# Reworking a helical minibinder against V-type ATP synthase subunit F

The target is subunit F of the V-type ATP synthase from Actinomycetes, and the starting design is an 86-residue minibinder that lays two helices against it. Every structure and outcome here is a computational prediction, and none comes from a laboratory measurement.

Target sequence: MSHTIAAIGEQALLDGFLLAGVSVFAGSTDEEFRHAWRALPEGTAVVVLTPAAARSLDQLLADPRSPMSVVLPS

Starting binder: MSEKERKARKLERAYEQFAEGVEEVLRKIRENIEELEELIESGELSEEEARRARKWIEKYAELGRIAYALREKARKKYEEELEELR

The two are predicted to dock like this:
Amino acid sequence: MSHTIAAIGEQALLDGFLLAGVSVFAGSTDEEFRHAWRALPEGTAVVVLTPAAARSLDQLLADPRSPMSVVLPS
Amino acid sequence: MSEKERKARKLERAYEQFAEGVEEVLRKIRENIEELEELIESGELSEEEARRARKWIEKYAELGRIAYALREKARKKYEEELEELR
Repeated sequence: MSHTIAAIGEQALLDGFLLAGVSVFAGSTDEEFRHAWRALPEGTAVVVLTPAAARSLDQLLADPRSPMSVVLPS
Repeated sequence: MSEKERKARKLERAYEQFAEGVEEVLRKIRENIEELEELIESGELSEEEARRARKWIEKYAELGRIAYALREKARKKYEEELEELR
């Protein structure tokens, strides 16, 4: 369970997760966020998303087989 | 403000962002457990469906413990890094 929680979004908004040792997949464009989603480790149970990442991934988040996702407040 | 104060405020904001994220994770876990418990108590599930729902509750409870432990670990690391700024 070494990758139970992962985070995707802009680096500046995820510094706290990096400090805590969470796997952070930083990006700034839709394509970078989608790439990060595809790179999520096997066994990821929760994905924490910045608002921009959540907007870019909206169709992927609708898949019922996706891990649980949580959008950070703005 | 001084450089030390600027770094300390960035560190505090980073921890606050993380803590808010963990609180949202824990809240969603609690909601999912409550919904499953409510469904089980409704009597609408078959025996097998109820068994699967209880397994999901166990999984969510484990996720909650992991999230809580991660928050405590981060608090310790935040405190250690803040101490190094002094």

On the binder's first helix, A14, Q17 and F18 meet a helical stretch of the target running from L13 to A20. Further along, E24, V25, K28 and I29 cover the target's strand residues V46, M68 and V70. The second helix sets L63 against target A45 and V46, while its L70, A74 and K77 lie by target L19, A20 and V22.

Each mutant is built on, and compared with, the best design so far: the incumbent.

## V to L at position 25, K to I at position 28

In the first helix, V25 touches target V46 and V70, and K28 touches target M68 and V70. Predicted binding is much weaker, and no reliable complex emerges. Either replacement could be responsible.

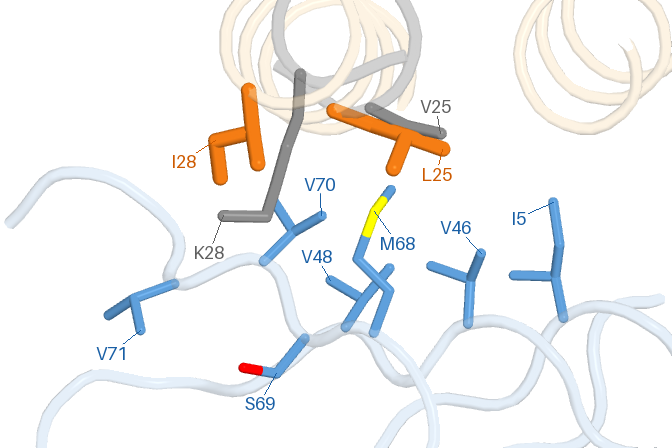
Replacements at binder positions 25 and 28, old side chains gray and new ones orange, with target V46, M68 and V70 in blue. Throughout, dashed lines are the polar contacts of just the one model drawn; a bond that most other predictions lack is treated as absent in the text.

## I to E at position 66

I66, on the second helix, only grazes target T4. This mutant is expected to be a stronger binder and becomes the incumbent. The glutamate hydrogen-bonds to T4, suggesting that a polar partner suits this loop threonine better than a hydrocarbon does.

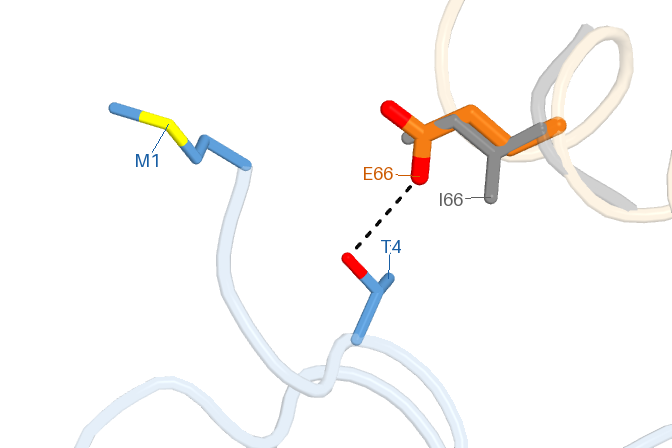
I to E at position 66, with target M1 and T4.

## G to M at position 21

The binder's G21, in the first helix, makes faint contact with target F17, V70 and L72. With methionine, predicted binding is far weaker. The binder has no dependable placement, perhaps because close approach here leaves no room for a long side chain.

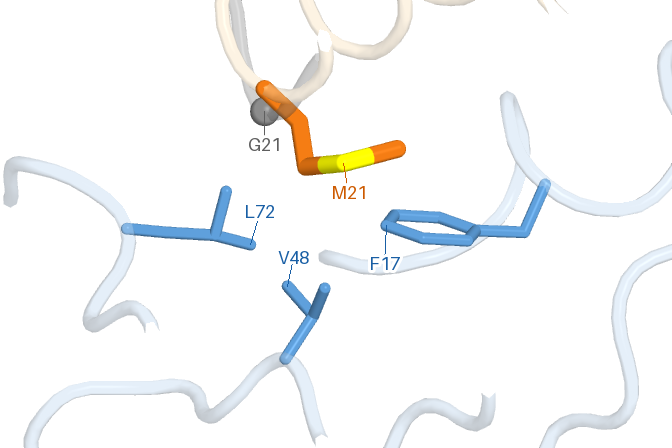
G to M at position 21, with target F17, V48 and L72.

## L to N at position 63

The binder's L63 rests on target A45 and V46. Predicted binding is essentially unchanged, so leucine stays. Asparagine hydrogen-bonds to target H3, which may offset the lost nonpolar contact.

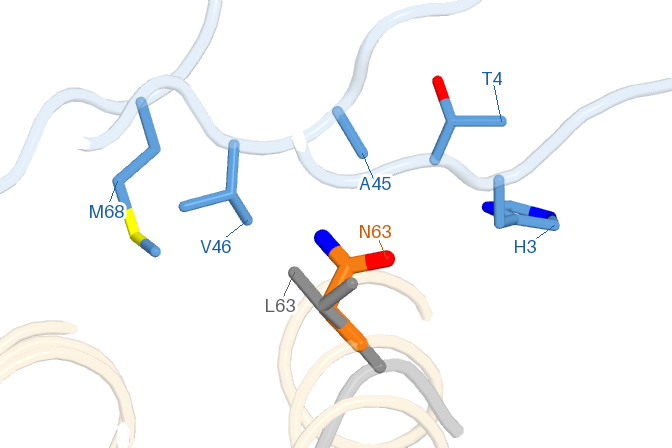
L to N at position 63, with target H3, A45 and V46.

## K to V at position 28, L to R at position 63

K28 lies across target M68 and V70, while L63 meets target A45 and V46 from the other helix. The mutant is expected to be a much weaker binder, with no convincing bound arrangement. Valine's short reach or arginine's charge beside nonpolar residues could be the cause.

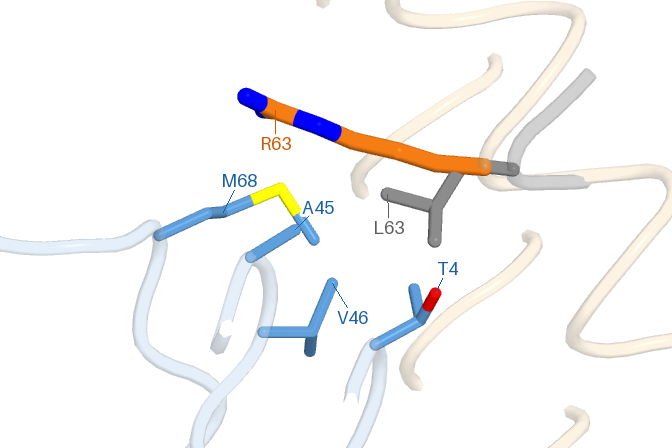
L to R at position 63, with target A45, V46 and M68.

## L to R at position 63, K to R at position 77

Both sites are on the second helix, L63 against target A45 and V46, and K77 against target L19. Predicted binding is again much weaker, and the complex is uncertain. Suspicion falls on R63, shared with the previous mutant, though neither mutant isolates it.

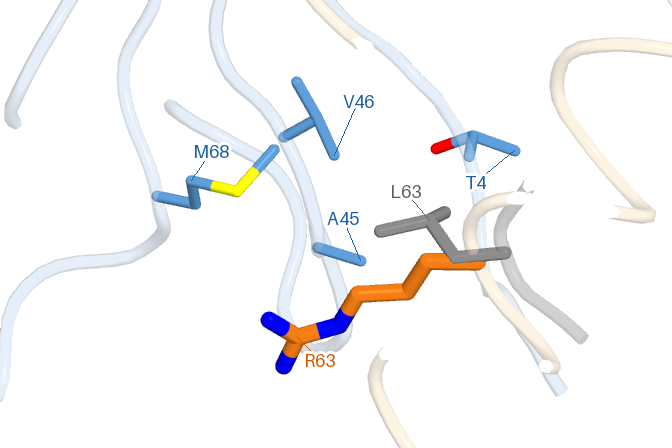
L to R at position 63, with target T4, A45 and V46.

## V to F at position 25

The binder's V25 sits against target V46 and V70. Phenylalanine makes predicted binding far weaker and leaves no trustworthy complex. Its ring is probably too bulky for the space over these strands.

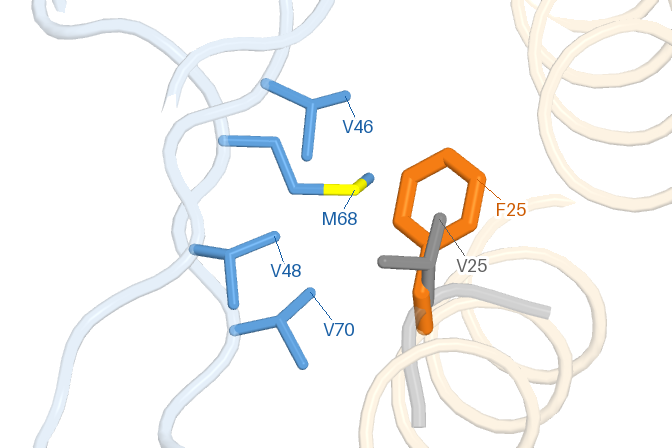
V to F at position 25, with target V46, V48 and V70.

## Y to W at position 60

Y60, on the second helix, just brushes target M68. The tryptophan mutant is expected to be a weaker binder. Its larger ring does settle onto M68, so the contacts do not explain the loss.

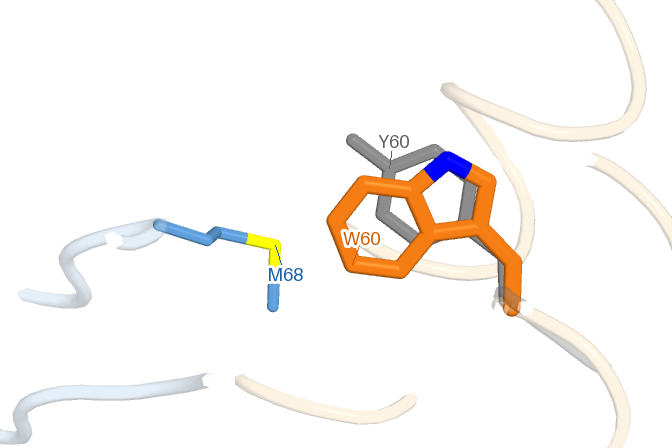
Y to W at position 60, with target M68.

## A to K at position 14, K to Y at position 77

The binder's A14 touches target D15, and its K77 touches target L19. Predicted binding is weaker. K14 reaches both target residues, but Y77 hardly meets L19, and binder L11 loses its contact there. Poorer packing around that leucine may outweigh any attraction between lysine and aspartate.

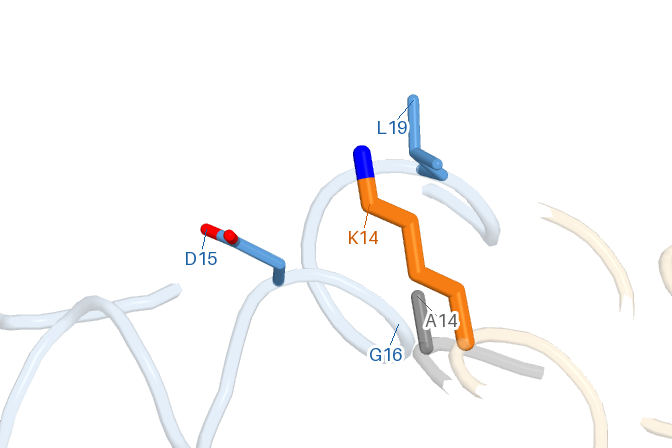
A to K at position 14, with target D15, G16 and L19.

## K to W at position 28, N to I at position 32

K28 covers target M68 and V70, and N32, a helical turn along, skims M68. This pair is expected to give a much weaker binder. No clear binding mode remains, so crowding by tryptophan is only a guess.

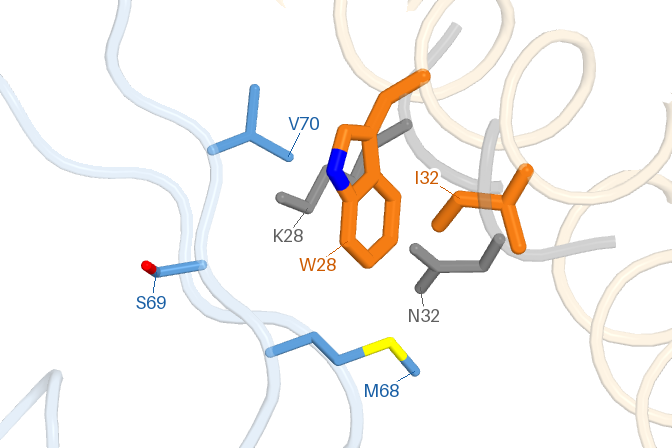
K to W at position 28 and N to I at position 32, with target M68, S69 and V70.

## E to F at position 20

In the incumbent's first helix, E20 leans on target P73. Predicted binding comes out weaker. Phenylalanine touches the same proline, and the contacts offer no clear reason for the drop.

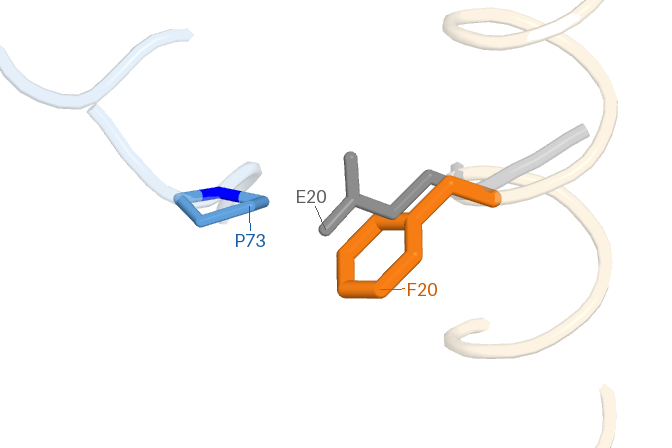
E to F at position 20, with target P73.

## K to I at position 28, I to F at position 29

These binder neighbours both contact target M68, with K28 also reaching target V70. Predicted binding is far weaker, and the binder cannot be placed reliably. Every mutant lacking K28 has fared badly, hinting that its long, flexible chain matters, but each carries a second replacement.

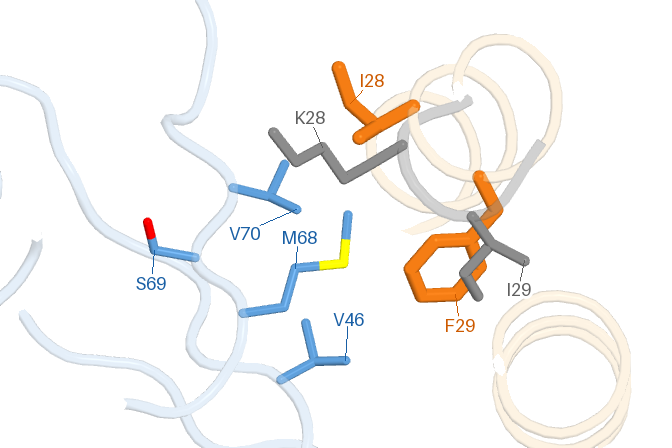
K to I at position 28 and I to F at position 29, with target V46, M68 and V70.

## A to G at position 74

A74, on the second helix, presses against target A20. The mutant is expected to be a much stronger binder and takes over as incumbent.

Glycine scarcely touches A20, but contacts shift elsewhere. Binder K28 gains a hydrogen bond to the backbone of target S69, and binder L70 trades target A20 for I5. Target L19 gains binder E81 and loses binder L11. Although glycine usually destabilizes a helix, removing a methyl group here may let the whole binder seat better.

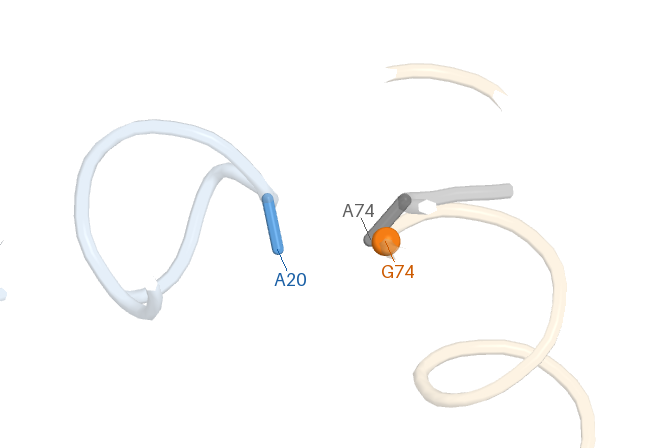
A to G at position 74, with target A20.

## V to I at position 25

V25 still contacts target V46 and V70. Predicted binding holds about level, and valine is kept. Isoleucine also reaches target V48, so one extra carbon on a valine-like shape seems to fit without helping.

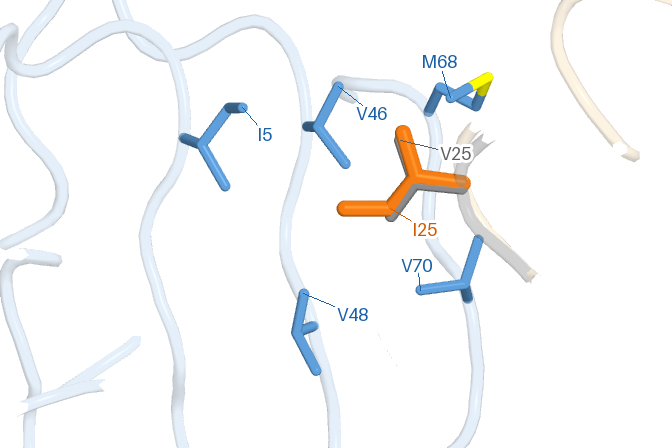
V to I at position 25, with target V46, V48 and V70.

## K to R at position 77

The binder's K77 lies along target L19. There is little change in predicted binding, and the incumbent stands. Arginine, also long and positive, preserves the contact. This points further toward R63 as the earlier problem, although the background now differs.

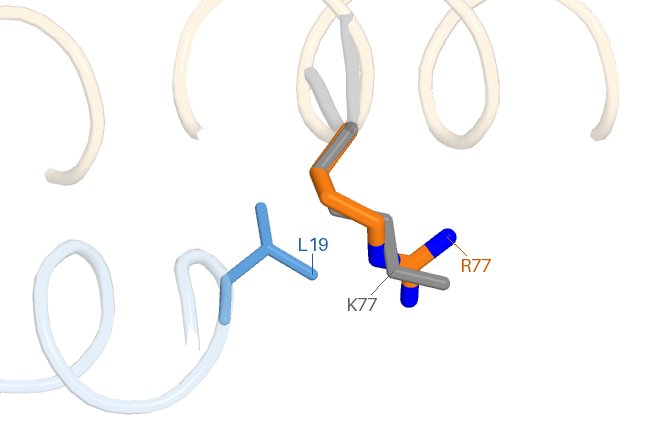
K to R at position 77, with target L19.

## L to F at position 70

On the second helix, L70 nestles against target I5 and V22. The mutant is expected to be a far weaker binder. Phenylalanine keeps both contacts and adds target S2, A20 and G21, so lost contact is no explanation at this site. The ring may instead disturb how the helix seats.

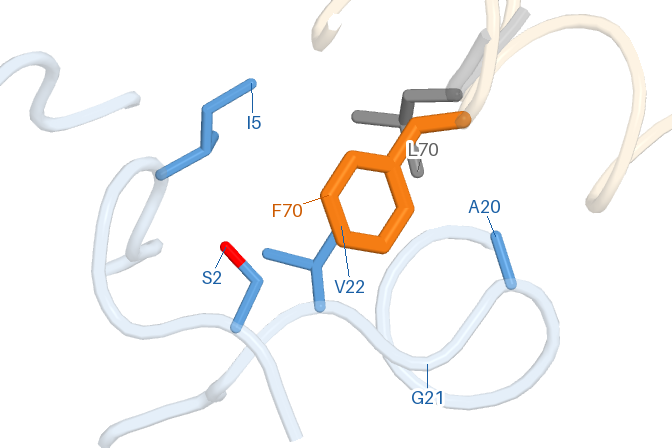
L to F at position 70, with target S2, I5, A20, G21 and V22.

## L to I at position 63, E to A at position 83

L63 touches target A45 and V46, while E83, near the second helix's end, has no lasting target contact. Predicted binding stays about the same, and neither replacement is kept. I63 shifts to target T4 and A45, apparently an even trade, and A83 remains unengaged.

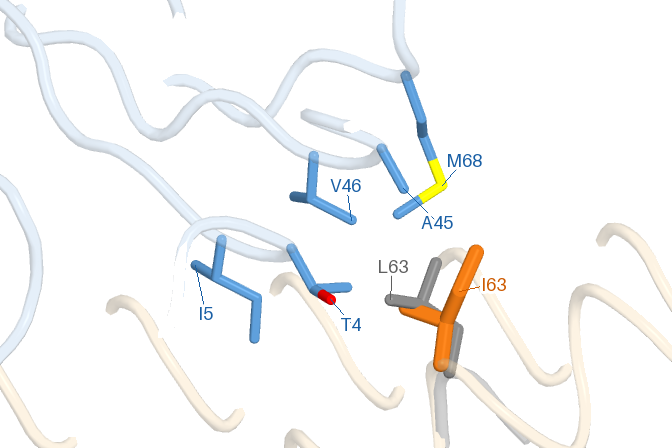
L to I at position 63, with target T4, A45 and V46.

## Q to I at position 17, E to L at position 24

These polar first-helix residues face nonpolar ones: Q17 meets target L13, and E24 meets target V70. Predicted binding is stronger, making this the new incumbent.

I17 now spans target L13 and L72, while L24 stays on V70. Binder Y60 gains contact with target M68, and binder L70 regains target A20, though K28 loses its hydrogen bond. A better hydrophobic match probably helps, but the credit cannot be divided between the replacements.

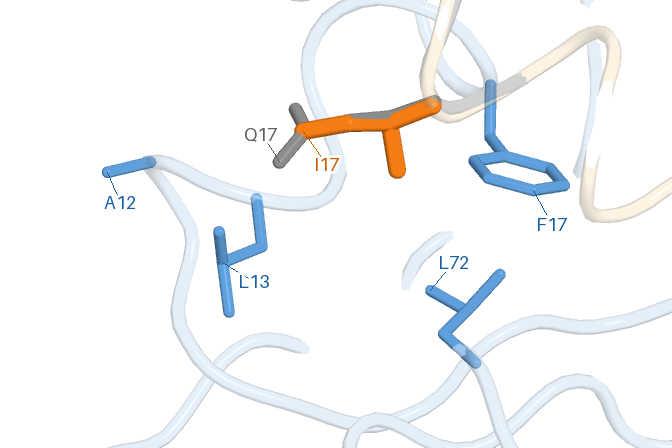
Q to I at position 17, with target L13, F17 and L72.

## V to I at position 25, K to R at position 77

V25 rests on target V46 and V70, and K77 on target L19. The pair leaves predicted binding roughly where it is, and neither is carried forward. I25 adds target V48, and R77 holds L19. Binder K28 recovers its hydrogen bond to target S69 as binder L70 loses target A20, changes that may cancel out.

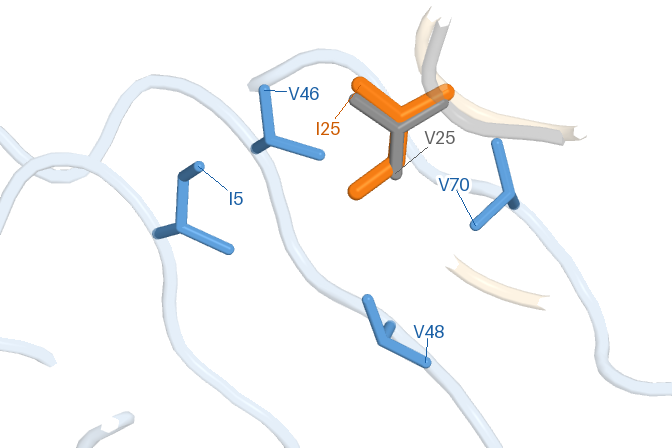
V to I at position 25, with target I5, V46, V48 and V70.

## The resulting design

The best design carries Q to I at position 17, E to L at position 24, I to E at position 66 and A to G at position 74. It is expected to be a much stronger binder than the start, and its interface is modelled with confidence.

Final binder: MSEKERKARKLERAYEIFAEGVELVLRKIRENIEELEELIESGELSEEEARRARKWIEKYAELGREAYALREKGRKKYEEELEELR

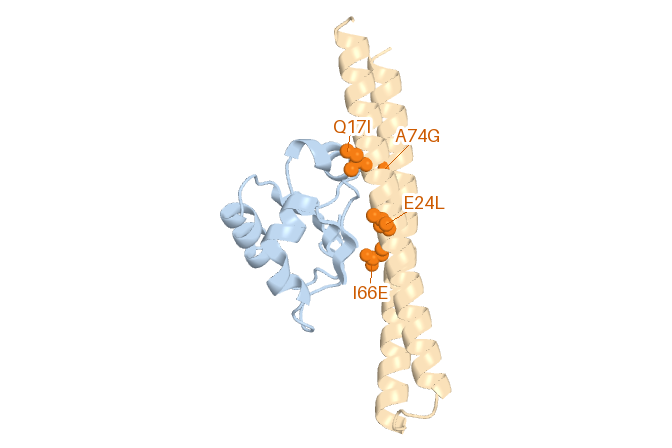
The final complex, with the target pale blue, the binder pale orange and side chains that differ from the start as orange spheres.

## What this target wants from a binder

On the first helix, the predictions favor a closely fitted nonpolar face. I17 and L24, introduced together, cover target L13, L72 and V70, while F18, never varied, sits on target G16, F17 and A20. Position 21 does far better as glycine than methionine, and position 25 takes valine or isoleucine. K28 and I29 are safest left on target M68, although they change only in double mutants.

On the second helix, the predictions favor glutamate at 66 to hydrogen-bond with target T4, leucine at 70 against target I5, A20 and V22, and above all glycine at 74. Nearby, binder K73 hydrogen-bonds to the backbone of target A20. Position 77 accepts lysine or arginine beside target L19, and position 63 accepts leucine, isoleucine or asparagine, with arginine suspect.

The main thing to avoid is added bulk. Larger aromatic side chains at binder positions 20, 25, 60 and 70 each weaken predicted binding, even where they touch more of the target.